The site on CutA, a divalent-cation tolerance protein from Streptosporangiales, posed a problem of mixed chemistry. Its helices displayed a small patch of valines and alanines, ringed by aspartates and glutamates with a few histidines and arginines. A binder had to cover the nonpolar part while accommodating charged groups that are costly to remove from water. Both the structures and the changes in binding described here came from computer prediction, with nothing measured at the bench.

The target sequence: MTRHVEVHVTTDSREEAEHIVDVAVASRVAAGAQISGPIVSTYWWQGEIQRNNEYLILMKTTTDRLDDLVVVVREAHSYETPEIVAVPIEGGLADYLNWITEETTVSRKGE

The starting design, a 94-residue minibinder: SKLFAVELGNRVLIIRITEKKKYVSIFDEDERALYNMKIIPGKKPSVKLEKEELERFKELLKEFLENVEMPEEMKEVAEEAYELIEKLIEELER

Predicted complex (target, then binder):
């Protein structure tokens, strides 16, 4: 049974966010992506609360492609340890979920 | 910006051209590896690859250039990336 996930990634530039989504979708490790931003990130860093503008990426994929997606995002990302988290999609419009599976399933022989 | 992608076996070549930068990437599903280069005119190319990975990236680019038709603009970018990788490898061998 195919399981679907929404993957969240943050980055500090619109240009990098665009690069990440383009590579992830074009390599078919994600079916689609949205970029939101600028957003405000608040977090502890080196003993101080930081507040920075970032961009949030939402990507749709399957659990089967998640490891491939992590490799692609990590390599395309400027951070050494980027925020990459997967959230299970427990349900949704069946045609949409099937589309996620179809676009992330790659046929090599017999194409 | 312009985005081009083409498949060859279990690999995808991805070329992205923006106003200021060019990106050349190959994702290899068998290796689970992304080979990625950022090209900014007038500057050294930006890569996060060791010598062995650069050699592999070069080999993969050659396979695409020899076996896949692509628009001339994209072919030129792929050829530029190939030449830049060769220069980077030569620098590492000194």
């Amino acid at each position: 049974m195919t399981r679907h996930v929404e993957v969240h990634v943050t980055t500090d530039s619109r240009e990098e966010a665009e690069h990440i989504v383009d590579v992830a979708v074009a390599s078919r490790v994600a079916a689609g992506a949205q970029i939101s931003g600028p957003i405000v990130s608040t977090y502890w860093w080196q003993g101080e609360i930081q507040r920075n503008n970032e961009y949030l990426i939402l990507m749709k994929t399957t659990t089967d492609r998640l490891d491939d997606l992590v490799v692609v995002v990590r390599e395309a990302h400027s951070y050494e340890t980027p925020e990459i988290v997967a959230v299970p999609i427990e349900g949704g419009l069946a045609d949409y979920l099937n589309w996620i599976t179809e676009e992330t399933t790659v046929s090599r022989k017999g194409e | 910006s312009k985005l081009f992608a083409v498949e060859l076996g279990n690999r995808v070549l991805i070329i992205r051209i923006t106003e200021k930068k060019k990106y050349v990437s190959i994702f290899d599903e068998d290796e689970r590896a992304l080979y990625n280069m950022k090209i900014i005119p007038g500057k050294k190319p930006s890569v996060k690859l060791e010598k062995e990975e650069l050699e592999r990236f070069k080999e993969l680019l050659k396979e695409f250039l020899e076996n896949v038709e692509m628009p001339e603009e994209m072919k030129e970018v792929a050829e530029e990336a190939y030449e830049l990788i060769e220069k980077l490898i030569e620098e590492l061998e000194r």

The binder laid its strands across the target's helices. Its I14, F27 and L34 covered the nonpolar patch, while its R16 and R32 reached acidic residues on either side. Each mutant was built on the current lead and compared with it.

## R32→Q + A33→L

On the binder's fourth strand, R32 formed salt bridges with target D67 and D68 and lay against V71, which binder A33 only grazed. The mutant was a far poorer predicted binder. Q32 offered just a hydrogen bond to target D68, L33 gained nothing, and binder L34 lost contact with target V23. Either the lost charge pairing or disturbed packing could have been responsible.

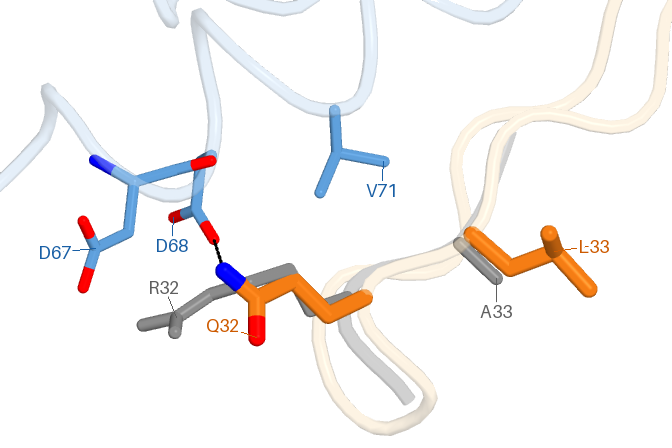
R32→Q + A33→L near target D67, D68 and V71, with old side chains in gray, new ones in orange and target residues in blue. Throughout, dashed lines are the polar contacts of just the one model drawn; some don't hold up in repeat predictions, and the text doesn't count them.

## K75→R + E80→R

Binder K75 and E80 sat on its second helix, with no persistent contact with the target. The pair of mutations was predicted to be beneficial, and this became the current lead. Neither arginine engaged the target either, so the contacts did not explain the gain.

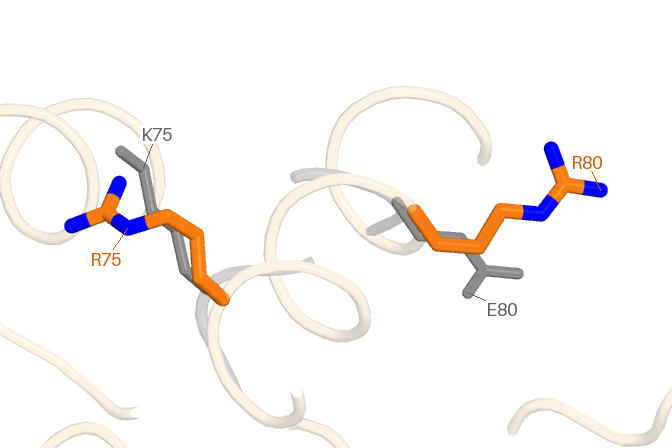
K75→R + E80→R on the binder, with no target residue near enough to draw.

## F27→Q + R32→S

Binder F27, on the third strand, rested against target S27, V29, D68 and V72, while R32 paired with target D67 and D68. Replacing both was predicted to be strongly deleterious. Q27 retained only target S27, and S32 hardly reached D68 and V71. Aromatic packing and salt bridges had gone together, so their costs could not be separated.

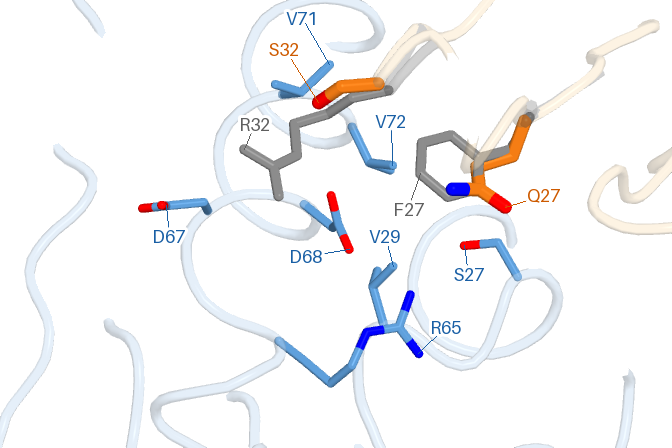
F27→Q + R32→S among target S27, V29, D67, D68, V71 and V72.

## K21→E + K48→E

Binder K21, on the third strand, leaned on target E15, and the loop residue K48 hydrogen-bonded to the backbone of target R74 and H77. The double charge reversal gave a much poorer predicted binder. Neither glutamate held a contact, and binder Y23 lost its hydrogen bond to E15. Added negative charge near an acidic surface was a plausible cause, though the two positions need not have mattered equally.

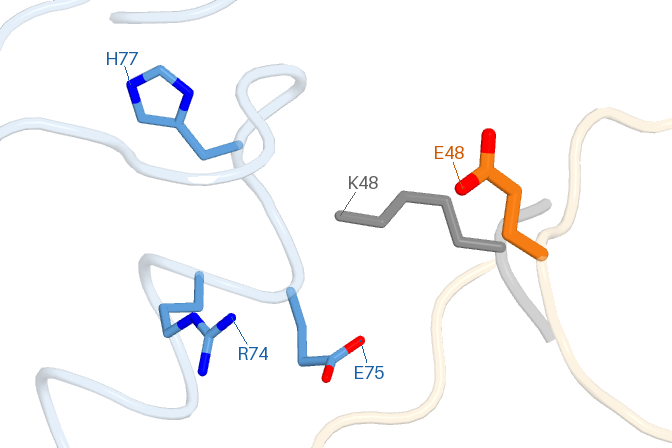
K48→E beside target R74, E75 and H77.

## E7→R + Y23→Q

Binder E7, on the first strand, formed a salt bridge with target R28. Y23, on the third, hydrogen-bonded to target E15 and lay against both E15 and H19. The combination was predicted to be neutral and was not kept. R7 found target V106 and E111, and Q23 hydrogen-bonded to H19, while binder N36 and K48 lost hydrogen bonds to target H19 and R74, respectively. Gains and losses may have cancelled.

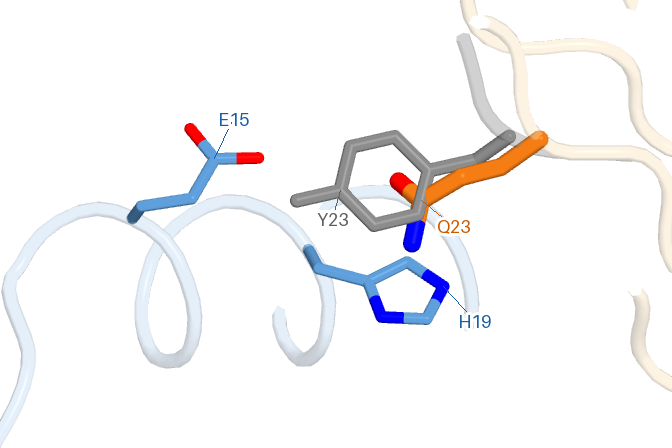
Y23→Q beside target E15 and H19.

## L34→F

From the fourth strand, binder L34 nestled against target V23, V72 and E75. Phenylalanine made a better predicted binder and was carried forward. The ring kept those contacts and added target A76, while binder R16 gained a hydrogen bond to target H19. The larger nonpolar side chain probably filled the space between the helices more completely.

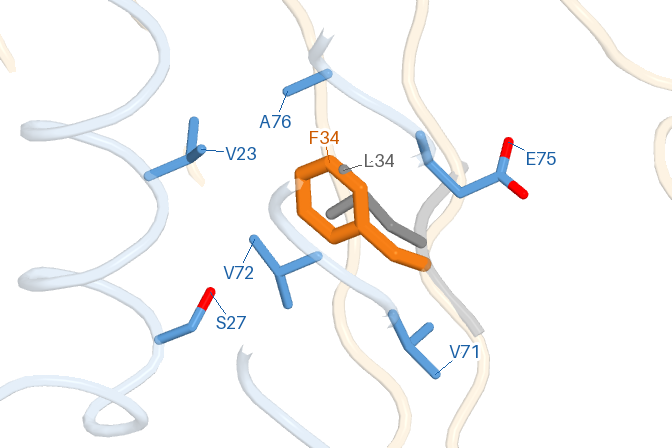
L34→F among target V23, V72, E75 and A76.

## N10→E + I14→G

The binder's loop residue N10 only brushed target V106, whereas I14, on the second strand, covered target V23, A26 and S27. These mutations were predicted to be strongly deleterious, and the binder could no longer be placed reliably on the target. Removing a central nonpolar side chain seemed the likelier cause, especially as glycine also weakens strands, but it was not tested alone.

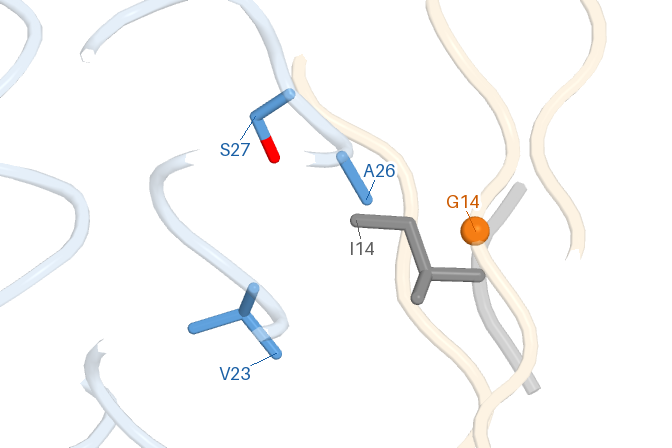
I14→G opposite target V23, A26 and S27.

## Y23→I

Binder Y23 contacted target H19 and E15, hydrogen-bonding to the latter. With isoleucine there, the design was a poorer predicted binder. I23 still touched H19 but had no contact with E15, suggesting that this position benefited from reach and a polar tip.

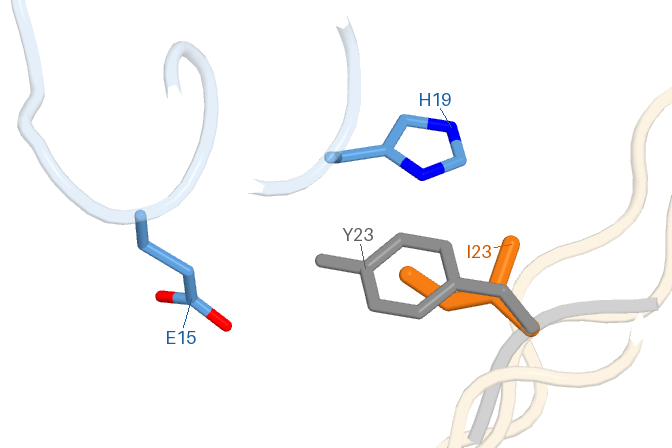
Y23→I beside target E15 and H19.

## I14→W + Y23→H

Binder I14 sat over target V23, A26 and S27, and Y23 spanned target E15 and H19. Predicted binding was far poorer for this mutant. W14 reached target H19 and D22 but left S27, and H23 kept only H19. Nearby, binder L3 and V12 lost their packing, R16 switched from target E15 to E18, and binder T18 picked up E15. The bulky indole may have displaced its neighbours, although losing the tyrosine could also have contributed.

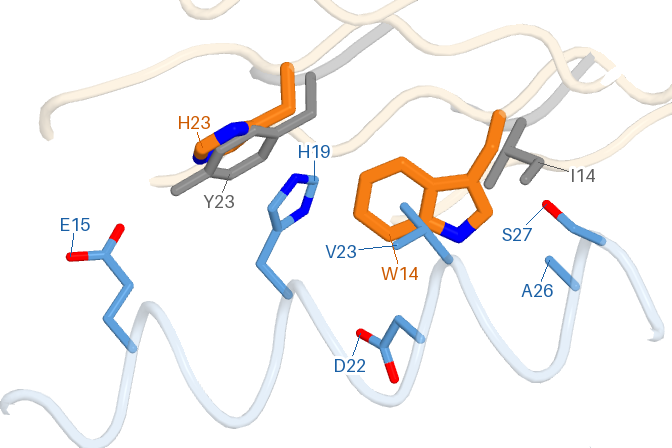
I14→W + Y23→H with target E15, H19, D22, V23, A26 and S27.

## R16→D + R32→K

On the second strand, binder R16 made salt bridges with target E15 and D22 and a hydrogen bond to H19; R32 engaged target D67, D68 and V71. The pair was predicted to be deleterious. D16 still bonded to H19 but put negative charge next to D22, and binder Y23 lost target E15. K32 retained D68 while approaching the target's positive R65 and R108. Repulsion at either position may have outweighed new contacts made by binder T18 and D30.

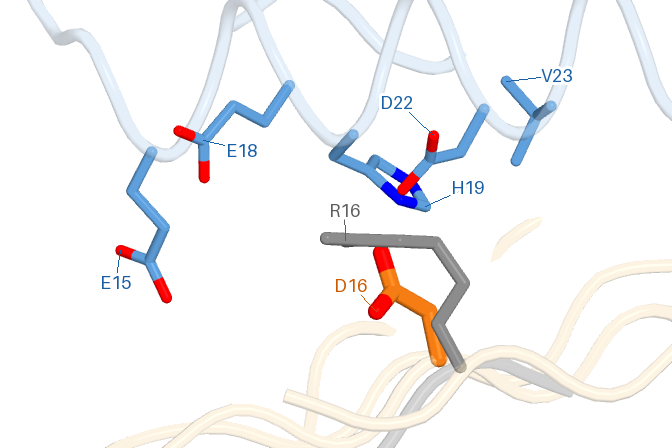
R16→D facing target E15, E18, H19 and D22.

## R16→H + E29→D

Binder R16 linked target E15, H19 and D22. The loop residue E29 paired with target R65 and touched V106, close to the like-charged D68. The result was a poorer predicted binder. H16 held only H19, and the shorter D29 kept R65 but lost V106 without escaping D68. Binder R32 also let go of target D67. The loss of salt bridges was a likely explanation.

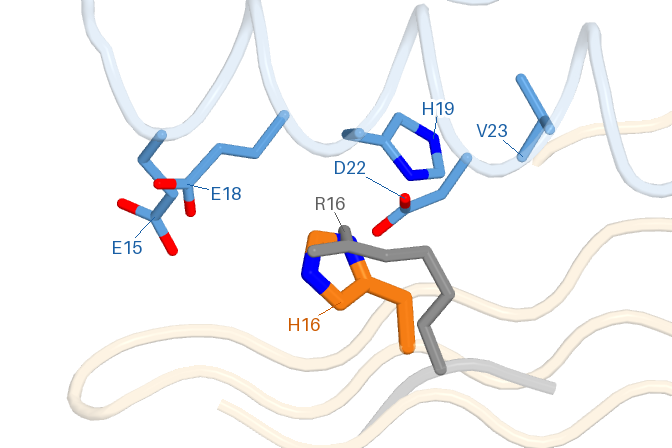
R16→H, from the double mutant, near target E15, H19 and D22.

## R16→H

Here binder R16, with its bonds to target E15, H19 and D22, was replaced alone. The mutation was predicted to be strongly deleterious. H16 hydrogen-bonded to H19 and D22 but made no salt bridge, and binder Y23 lost its hold on E15. A short, mostly uncharged histidine apparently could not stand in for arginine among these carboxylates. The contacts left unclear why the penalty had been smaller alongside E29→D.

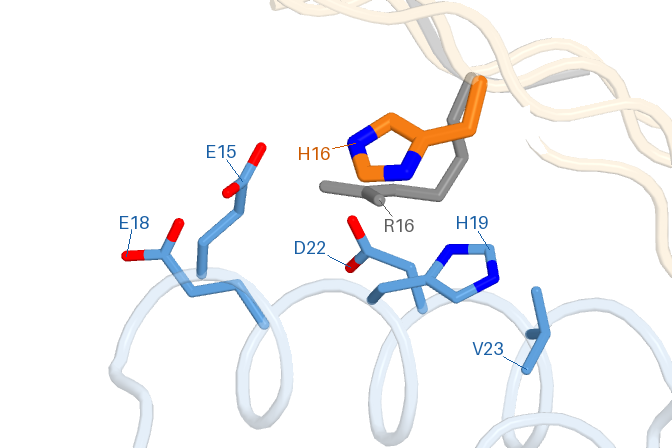
R16→H alone, facing target E15, E18, H19 and D22.

## R32→H + K48→E

Binder R32 bridged to target D67 and D68, and K48 bonded to the backbone of target R74 and H77. Changing both was predicted to be neutral, leaving the current lead in place. H32 lay against D68 and hydrogen-bonded to it, while E48 had no lasting contact. Neither positive charge therefore seemed essential in this background. That cast suspicion on A33→L and K21→E in the earlier pairs, although those were made on earlier leads and glutamine need not behave like histidine.

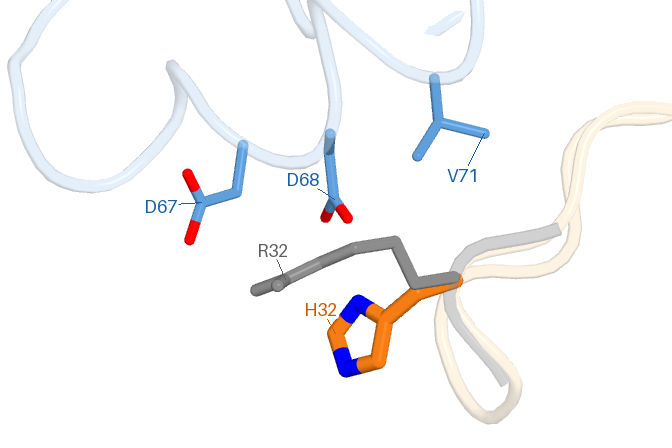
R32→H beside target D67, D68 and V71.

## A5→G

Binder A5, on the first strand, made only glancing contact with target A26. Glycine was predicted to be deleterious. That contact vanished, but it seemed too light to explain the result by itself; a more flexible backbone may also have loosened the strand.

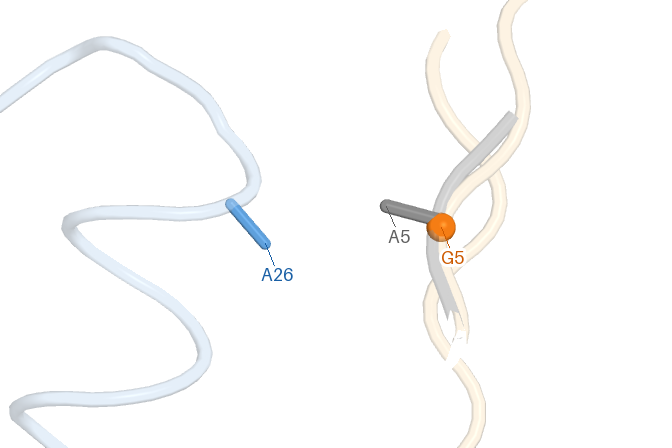
A5→G opposite target A26.

## L3→E + F34→Y

Binder L3, on the first strand, rested on target D22, and F34 sat among target V23, V72, E75 and A76. This was a far poorer predicted binder, with no dependable arrangement of the complex from which to read contacts. A carboxylate beside D22 and a hydroxyl in the nonpolar patch were both plausible liabilities.

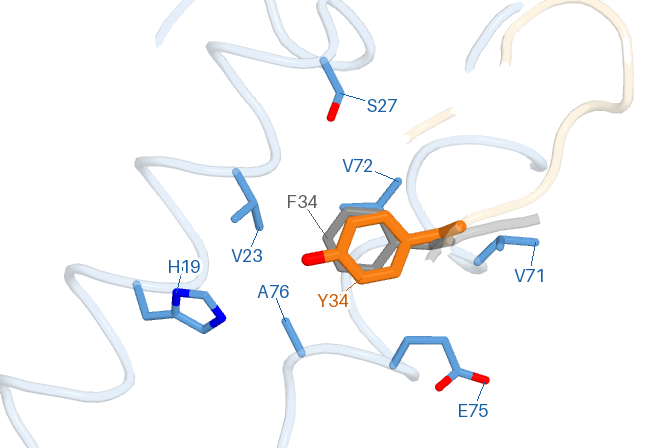
F34→Y among target V23, V72, E75 and A76.

## A5→G + G9→L

Binder A5 skimmed target A26, and G9 lay in a loop with no regular partner on the target. Together the mutations were predicted to be deleterious. G5 again lost its contact, L9 just reached target E111, and binder N10 gained a hydrogen bond to target R108. The outcome resembled that of A5→G alone, suggesting that these peripheral additions offered little compensation.

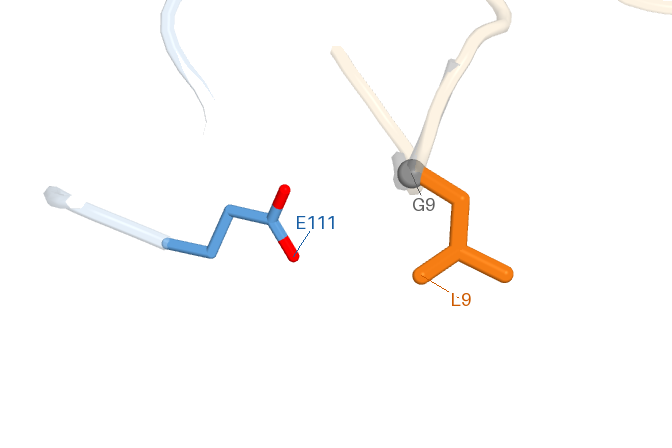
G9→L near target E111.

## Y23→L

Leucine replaced the binder tyrosine that bonded to target E15 and lay on H19. The prediction was of a much poorer binder. L23 touched only H19, while binder R16 gained a salt bridge with target E18 and lost its hydrogen bond to H19. Both aliphatic replacements had now fared badly, whereas glutamine was tolerated alongside E7→R, which pointed to a role for hydrogen bonding here.

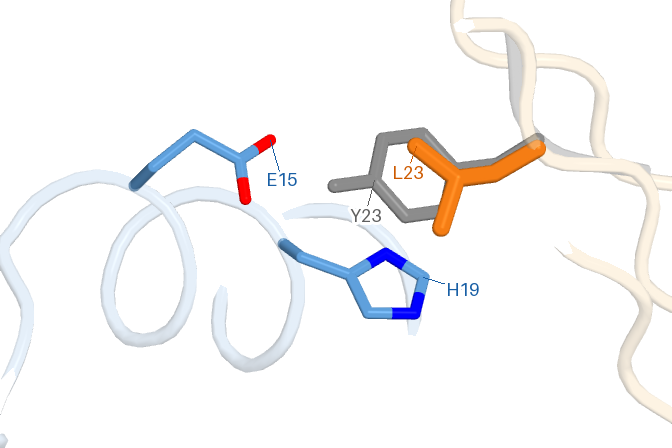
Y23→L beside target E15 and H19.

## K20→N + K21→H

In the current lead, the binder's loop residue K20 had no stable target contact, and K21 only grazed target E15. The mutations were predicted to be beneficial and were kept. H21 packed against E15 and hydrogen-bonded to it, with N20 just within reach. Binder R16 gave up its salt bridge to E15, and Y23 and R32 lost packing on target E15 and D67, respectively. The histidine's closer engagement may have helped, but neither mutation was tested separately.

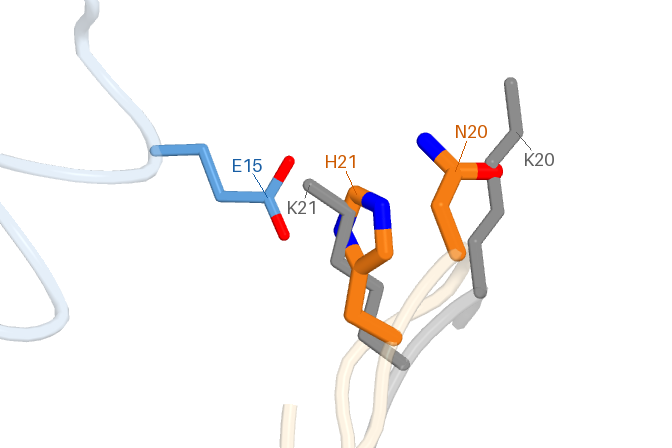
K20→N + K21→H beside target E15.

## The final design and what the site favored

The best design combined K20→N + K21→H + L34→F + K75→R + E80→R. It was a far better predicted binder than the starting design, with a confidently modelled interface.

Its sequence: SKLFAVELGNRVLIIRITENHKYVSIFDEDERAFYNMKIIPGKKPSVKLEKEELERFKELLKEFLENVEMPEEMREVAERAYELIEKLIEELER

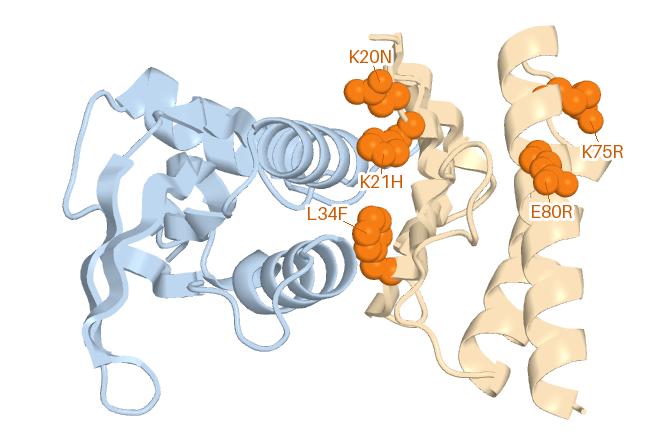
The final complex, with the target in pale blue, the binder in pale orange and side chains that differ from the start as orange spheres.

The predictions favored a nonpolar centre, with binder I14, F27 and F34 covering target V23, A26, V29 and V72. The clearest evidence was at position 34, where phenylalanine outperformed leucine. Glycine or tryptophan at 14, glutamine at 27 and tyrosine at 34 all appeared in much poorer predicted binders, though always with a second mutation.

Along target E15, H19 and D22, they favored arginine at binder position 16 and a hydrogen-bonding side chain such as tyrosine at 23, supported by the pairing of asparagine at 20 with histidine at 21. The other edge appeared more forgiving: binder E29 paired with target R65, R32 with D68, and K48 with the target backbone, but the last two could be changed together without predicted loss.

The changes to avoid were histidine at binder position 16, aliphatic side chains at 23, glycine within the strands and, on the weaker evidence of paired mutations, new carboxylates at 3, 16 or 21, facing the target's acidic residues.